User: What surface of the transcriptional regulatory protein FixJ does this 71-residue minibinder cover?

Target: MTDYTVHIVDDEEPVRKSLAFMLTMNGFAVKMHQSAEAFLAFAPDVRNGVLVTDLRMPDMSGVELLRNLGDLKINIPSIVITGHGDVPMAVEAMKAGAVDFIEKPFEDTVIIEAIERASEHLVAAEADVDDANDIRARLQTLSERERQVLSAVVAGLPNKSIAYDLDISPRTVEVHRANVMAKMKAKSLPHLVRMALAGGFGPS

Starting binder: SEIARVERLIKMFEDAFVLGTELFKYWLEVNGPKMSKEQLEATTRKFERFLKIMHAERRRLERKLRRLRAQ

In silico complex, binder last:
């Protein structure tokens, strides 16, 4: 059983319990919370935990939860679960401090691996200055078009909107995104967004 | 202290046992009527293995705690 606790925040009981059951049977210590407000009230007592939160919840959203945690200076490695087509909201969650996002539907291995990666933040307390310099150096290799595409991705724009704004085809946007992924050595879209924000790239 | 650490670990295993049991009951209620006999048995075996591991580990820690308190 893991030496950290996975905190699940989801207002839908069947979804919350299904995820908790799967994680428990895979050796995770789990605690469930029925709302963002319930978790926020509990958050000061979290000592060694990872947060998994749905984004769309009544009253307080997952993005608002993350913003409130930031305001309270509570640093809990956080994963957001997003619905199809919610990339802009997932990017907002990354800006609010999430370390990863996962789009529904997902296989069990996807969430398990994301939790394991997020738990590494519990050991690594401080950002590595050398890693930040490496990120900035990679950002310098991007062409003007690639920088425009990255900026739009960090702003949360879907490909259609990026294509329209830059007066290029959606396929050309895809080519630029692939080139940006390669130059940045990004493993995923969430990884790319995290690196860009860490390197100071994007709307301030 | 070592005693306090072992006490916390025992509590974690107790909590996992209680939670896992409640979640399995819920899973059976929602999914049991819809599943084949083979699917139900596979999940039940996985859950039974989970319980056995939790119980064995809790008992090991309880024995350790008794030894520490006897020193």
């Amino acid at each position: 059983m893991t030496d950290y606790t996975v905190h699940i925040v989801d207002d839908e009981e069947p979804v919350r319990k299904s995820l908790a059951f799967m994680l428990t049977m895979n050796g995770f210590a789990v605690k469930m919370h029925q709302s963002a407000e319930a978790f926020l009230a509990f958050a000061p007592d979290v000592r060694n935990g990872v947060l998994v939160t749905d984004l769309r919840m009544p009253d307080m959203s997952g993005v608002e939860l993350l913003r409130n945690l930031g305001d309270l200076k509570i640093n809990i490695p956080s994963i957001v679960i997003t619905g199809h087509g919610d990339v802009p909201m997932a990017v907002e969650a990354m800006k609010a401090g999430a370390v990863d996002f996962i789009e529904k539907p997902f296989e069990d291995t996807v969430i398990i691996e994301a939790i394991e990666r997020a738990s590494e933040h519990l050991v690594a307390a401080e950002a590595d200055v050398d890693d930040a310099n490496d990120i900035r150096a990679r950002l310098q290799t991007l062409s003007e078009r690639e920088r425009q595409v990255l900026s739009a991705v960090v702003a949360g724009l879907p490909n259609k909107s990026i294509a329209y704004d830059l007066d290029i085809s959606p396929r050309t946007v895809e080519v630029h995104r692939a080139n940006v992924m390669a130059k940045m050595k990004a493993k995923s879209l969430p990884h790319l967004v995290r690196m860009a924000l860490a390197g100071g790239f994007g709307p301030s | 202290s070592e005693i306090a650490r072992v006490e916390r670990l025992i509590k974690m295993f107790e909590d996992a046992f209680v939670l896992g049991t409640e979640l399995f009951k819920y899973w059976l209620e929602v999914n049991g009527p819809k599943m084949s006999k083979e699917q139900l048995e596979a999940t039940t075996r996985k859950f039974e293995r989970f319980l056995k591991i939790m119980h064995a580990e809790r008992r090991r820690l309880e024995r350790k705690l008794r030894r520490l308190r006897a020193q």

Advisor: Its two helices cover a patch near FixJ's N-terminus: a helix bearing Pro14, Lys17, Phe21 and Met25, a neighboring strand with Val30 and Met32, and the tail around Met1. All structures and outcomes here are computed, not measured.

User: Taking that binder as the baseline, does swapping its phenylalanine 47 to leucine make it better?

Advisor: No, it is predicted to be worse. Phe47, on the binder's second helix, grazes target Phe21 and Met25. The variant has no reliable pose, so contacts cannot explain the drop.

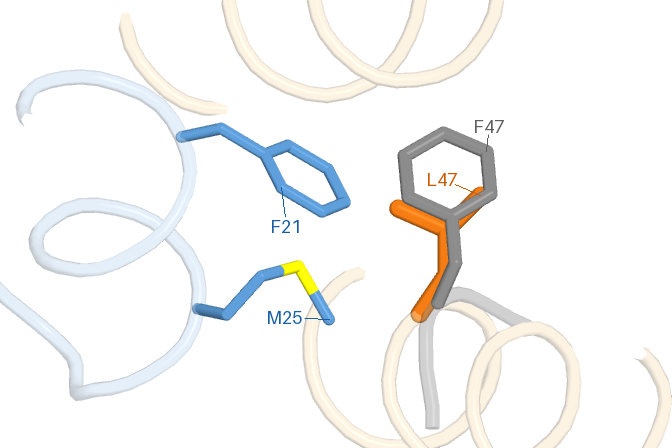
Phenylalanine 47 to leucine near target Phe21 and Met25, with the old side chain gray, the new one orange and target residues blue. The close-ups each come from a single predicted structure, whose polar contacts are dashed; the text follows the consensus of the predictions, so the two can differ.

User: How does tyrosine 26 to methionine affect affinity?

Advisor: Predicted affinity falls sharply. Tyr26, on the binder's first helix, rests against target Pro14 and Lys17. The variant cannot be placed confidently, but flexible methionine plausibly fits there less well than a broad ring.

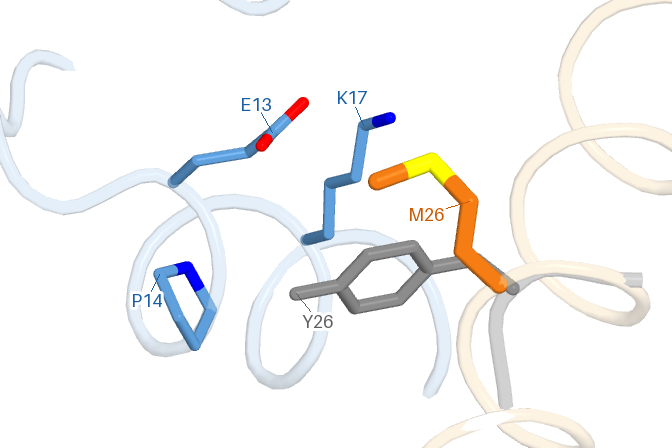
Tyrosine 26 to methionine, overlaid on the baseline's pose, with target Glu13, Pro14 and Lys17.

User: Is tyrosine 26 to glutamine with lysine 46 to leucine worth synthesizing for tighter binding?

Advisor: No, it is expected to bind far worse. The swaps remove the ring beside target Pro14 and the lysine against target Met25, and no dependable pose emerges. Losing the ring could suffice, given the methionine result.

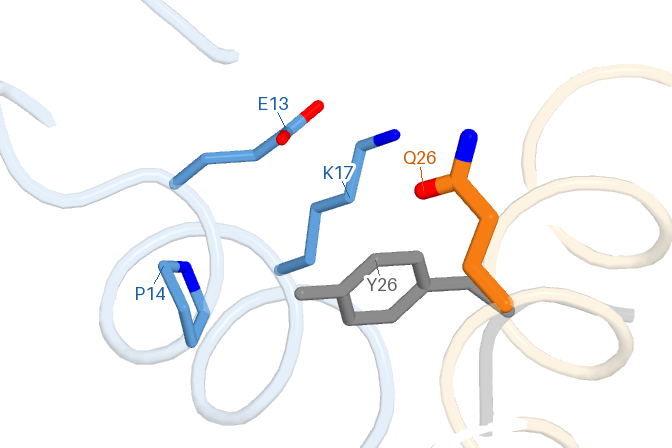
Tyrosine 26 to glutamine, overlaid on the baseline's pose, with target Glu13, Pro14 and Lys17.

User: Does the variant with methionine 12 to tyrosine and leucine 19 to arginine bind more tightly than the baseline?

Advisor: No, modelled binding is weaker. On the first helix, binder Met12 brushes target Met1, Thr2 and Ala29, while binder Leu19 meets target Val30. A charge may suit that nonpolar spot poorly, but the pose is uncertain and neither swap is isolated.

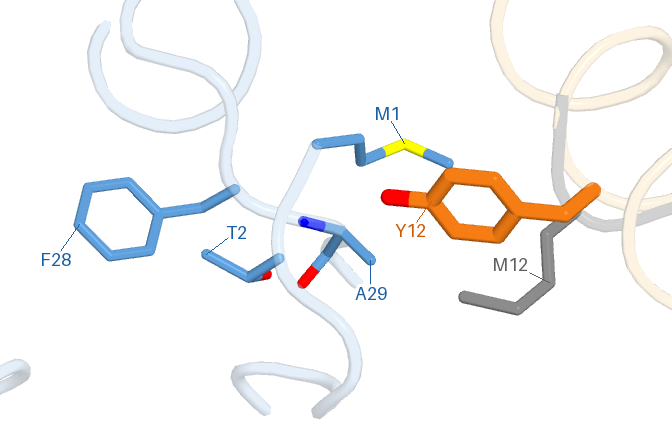
Methionine 12 to tyrosine, overlaid on the baseline's pose, with target Met1, Thr2, Phe28 and Ala29.

User: What happens to binding with phenylalanine 24 to valine and tyrosine 26 to leucine?

Advisor: It is predicted to drop steeply. Binder Phe24 leans on target Phe21, so this variant gives up aromatic contact there as well as at target Pro14. It has no trustworthy pose, and either loss could contribute.

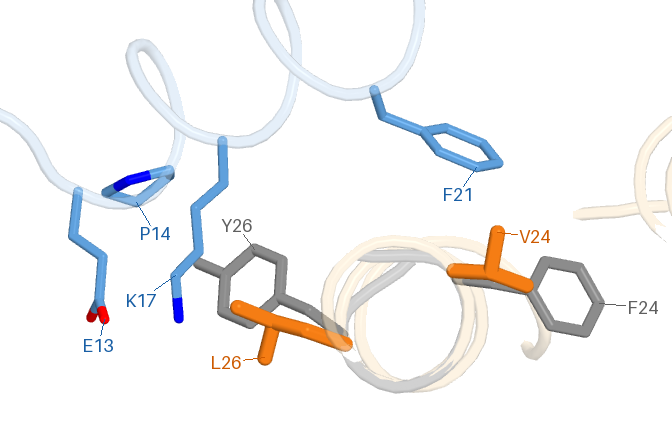
Phenylalanine 24 to valine and tyrosine 26 to leucine, overlaid on the baseline's pose, with target Pro14, Lys17 and Phe21.

User: Does methionine 12 to tyrosine with leucine 19 to valine make a better binder?

Advisor: No, a far worse one is predicted, with no clear placement. Alongside the same binder Tyr12, valine fares worse than arginine at position 19. Perhaps it is too short to reach target Val30, or its branching unsettles the helix.

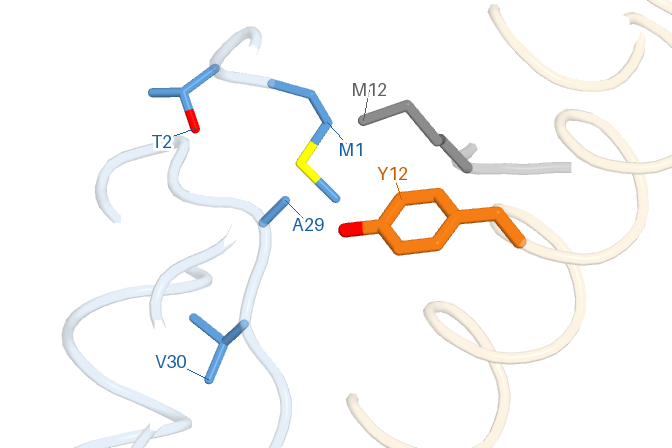
Methionine 12 to tyrosine, with target Met1, Thr2, Ala29 and Val30.

User: Evaluate the effect of leucine 40 to valine plus methionine 54 to arginine.

Advisor: Computed affinity increases, and this becomes the baseline. Both sit on the second helix, where position 40 has no lasting target contact before or after. Binder Met54 only skims target Met1, whereas the longer Arg54 settles against it. That may explain the gain, though the swaps come together.

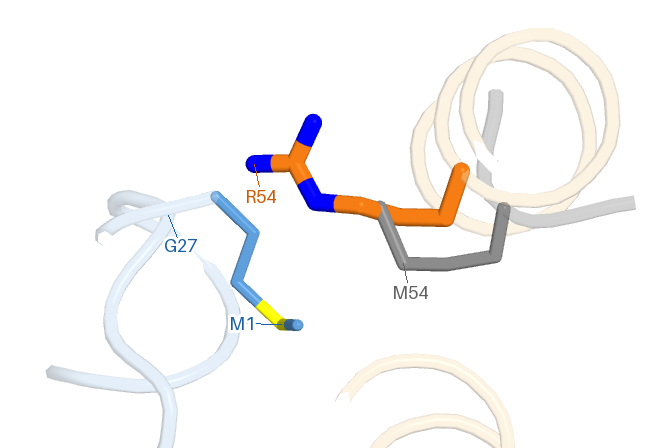
Methionine 54 to arginine, with target Met1 and Gly27.

User: Is phenylalanine 13 to valine worth making?

Advisor: Yes, predicted binding improves greatly, and the swap joins the baseline. Both side chains reach target Met1 from the first helix, so the contacts alone don't explain it. The smaller valine may leave FixJ's tail more room.

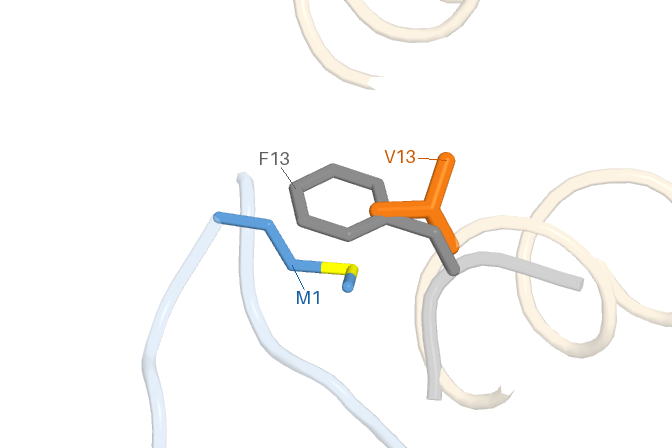
Phenylalanine 13 to valine, with target Met1.

User: Does leucine 19 to glutamine with tyrosine 26 to phenylalanine tighten binding?

Advisor: No, it is modelled as weaker. Binder Gln19 trades nonpolar contact with target Val30 for a hydrogen bond to its backbone, and touches target Met32. Binder Phe26 keeps target Lys17 and meets Pro14. Burying a polar amide or losing the hydroxyl might be the cost.

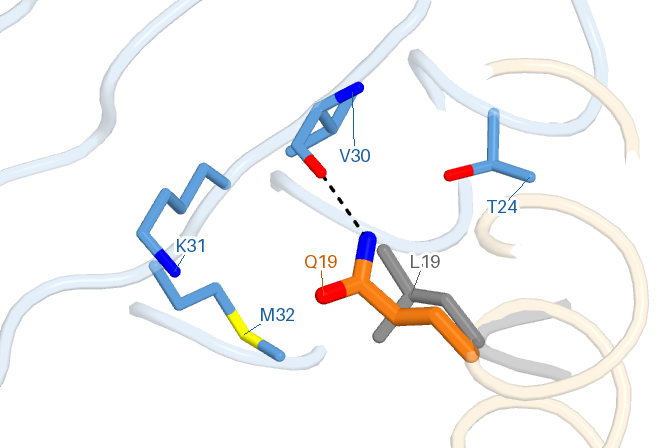
Leucine 19 to glutamine, with target Thr24, Val30, Lys31 and Met32.

User: What happens with tryptophan 27 to methionine and glutamate 57 to tryptophan?

Advisor: Binding is expected to go down. Binder Met27 retains target Phe21 and adds Ser18, but lacks tryptophan's flat face. On the second helix, binder Glu57 hydrogen-bonds to the backbone of target Met1, which Trp57 scarcely reaches. Either change could be responsible.

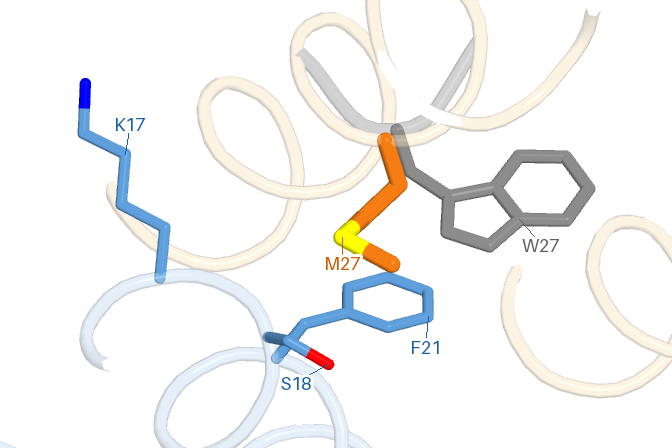
Tryptophan 27 to methionine, with target Lys17, Ser18 and Phe21.

User: Do phenylalanine 17 to leucine and asparagine 31 to phenylalanine improve the binder?

Advisor: Yes, in the predictions, and both enter the baseline. Binder position 17 makes no steady contact either way. Phe31, late in the first helix, reaches target Pro14 where asparagine had no regular partner, and binder Tyr26 gains target Glu13. Added nonpolar coverage is a plausible cause, though Leu17 may help indirectly.

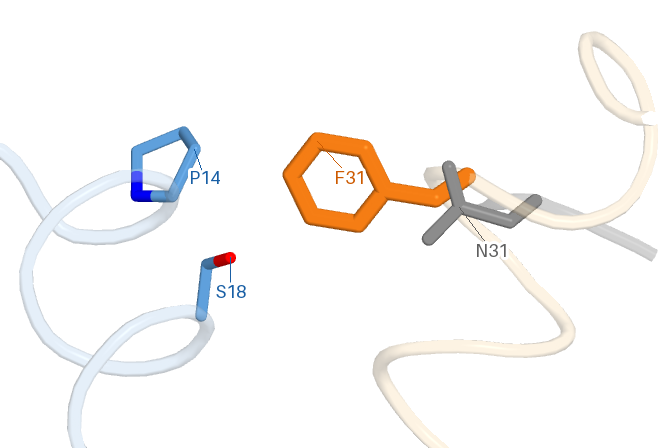
Asparagine 31 to phenylalanine, with target Pro14 and Ser18.

User: What does leucine 23 to tyrosine do to affinity?

Advisor: Computed affinity decreases greatly. Binder Leu23 nestles among target Lys17, Ala20, Phe21 and Met32, between helix and strand. Tyrosine exchanges target Lys17 for Thr24, while binder Leu19 loses target Val30 and binder Tyr26 loses target Glu13. The bulkier ring appears to displace its neighbors.

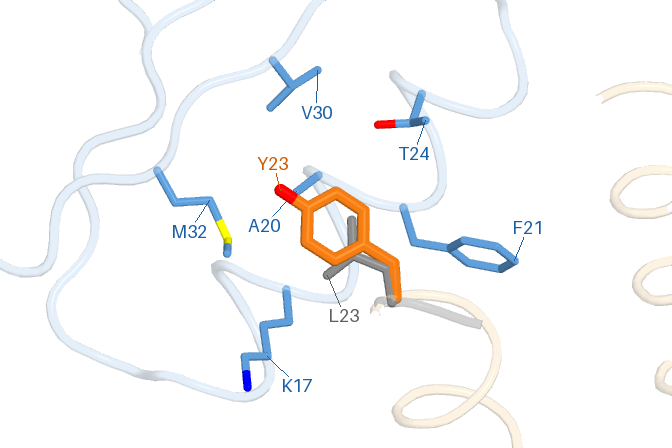
Leucine 23 to tyrosine, with target Lys17, Ala20, Phe21, Thr24 and Met32.

User: Would lysine 46 to arginine be worth synthesizing?

Advisor: Probably not; predicted binding looks about the same, so the baseline stays. Lysine brushes target Met25, and arginine adds just a glancing touch of target Asn26, as might be expected at the interface's rim.

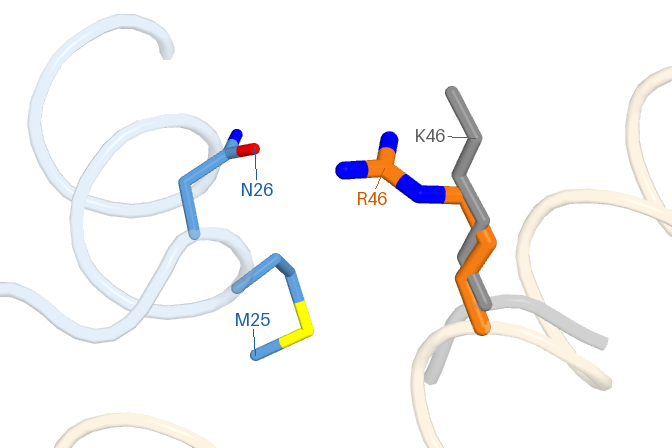
Lysine 46 to arginine, with target Met25 and Asn26.

User: Is binding tighter with leucine 23 to glutamine and tyrosine 26 to valine?

Advisor: No, it is predicted to be much weaker, and the pose is unresolved. Glutamine presumably suits the nonpolar hollow by target Ala20 and Met32 poorly, while valine cannot offer a ring to target Pro14. Their shares cannot be separated.

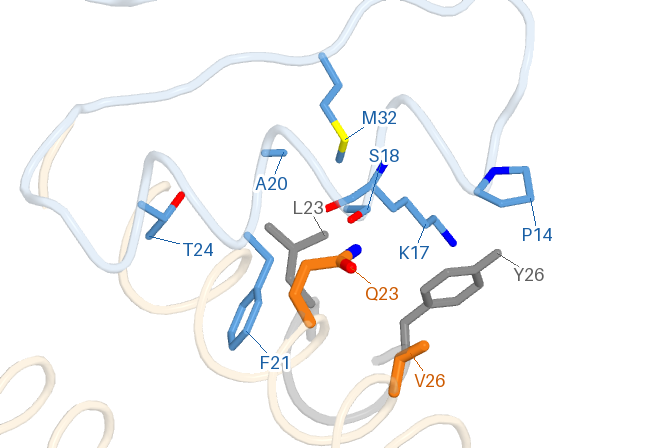
Leucine 23 to glutamine and tyrosine 26 to valine, with target Pro14, Lys17, Ala20, Phe21 and Met32.

User: What happens with alanine 16 to methionine and leucine 19 to glutamine?

Advisor: Modelled binding stays roughly put, and neither swap is kept. Binder Ala16 lightly touches target Met1 and Thr24, whereas methionine spreads over target Met1, Gly27, Phe28 and Ala29. Binder Gln19 again bonds to target Val30's backbone and meets Met32. Binder Leu9 gains target Met1, but binder Glu57 loses its hydrogen bond there, so gains and losses may cancel.

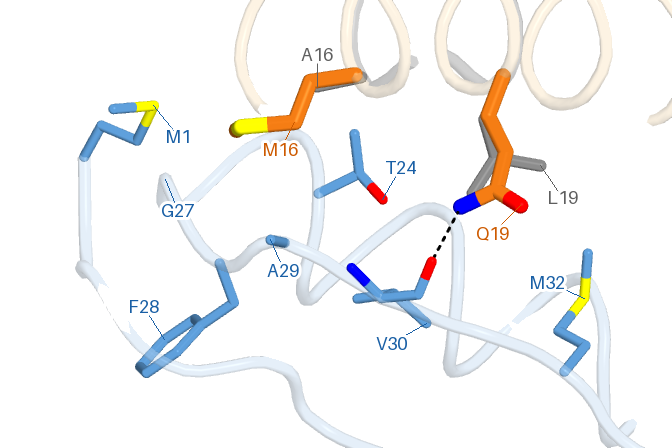
Alanine 16 to methionine and leucine 19 to glutamine, with target Met1, Gly27, Phe28, Ala29, Val30 and Met32.

User: Does lysine 46 to arginine with arginine 54 to histidine make a better binder?

Advisor: No, a worse one by prediction. Binder Arg46 again skims target Met25 and Asn26, and is about neutral alone, which points to His54. This shorter side chain hardly reaches target Met1, and binder Glu57 loses its hydrogen bond to that residue's backbone.

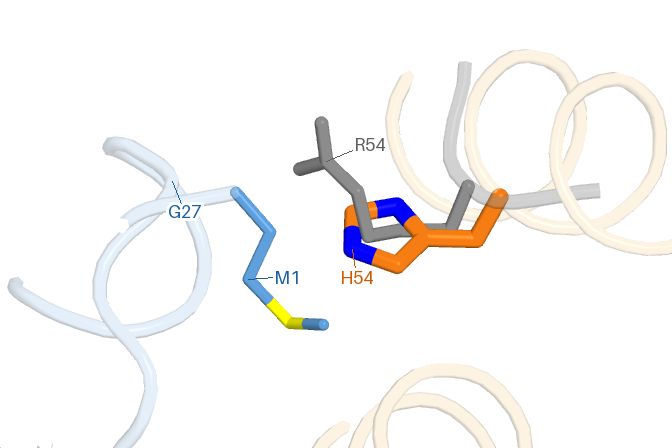
Arginine 54 to histidine, with target Met1 and Gly27.

User: Which design ranks best overall?

Advisor: The one combining phenylalanine 13 to valine, phenylalanine 17 to leucine, asparagine 31 to phenylalanine, leucine 40 to valine and methionine 54 to arginine. It is predicted to bind far better than the start, with a confidently modelled interface.

Its sequence: SEIARVERLIKMVEDALVLGTELFKYWLEVFGPKMSKEQVEATTRKFERFLKIRHAERRRLERKLRRLRAQ

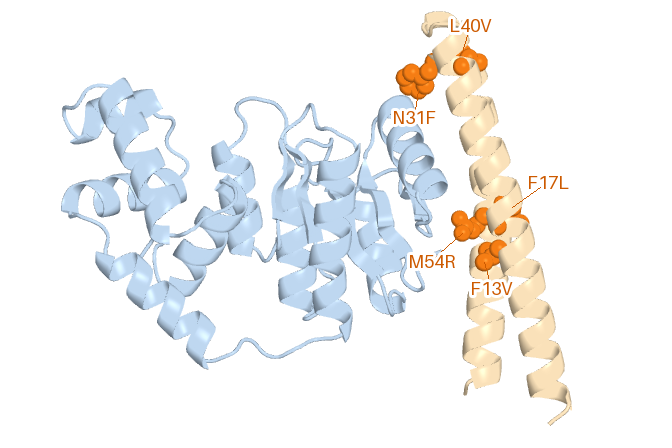
The whole complex, with the target pale blue, the binder pale orange and side chains that differ from the start as orange spheres.

User: What does this target want from a binder?

Advisor: The predictions favor a nonpolar core, with binder Leu23 between FixJ's helix and strand and binder Leu19 against target Val30. Aromatic rings cover the target helix: binder Tyr26 and Phe31 at Pro14, binder Phe24 and Trp27 at Phe21, and binder Phe47 and Phe50 at Met25. Around target Met1, they favor a compact valine at binder position 13, a long arginine at 54 and a hydrogen-bonding glutamate at 57.

They argue most clearly against a bulky ring at binder position 13 or 23, and against removing the ring at 26 or 47. Polar replacements at 19 or 23 also look unpromising, though that evidence comes from paired swaps. Position 46 accepts lysine or arginine, and extra contacts do not by themselves promise tighter predicted binding.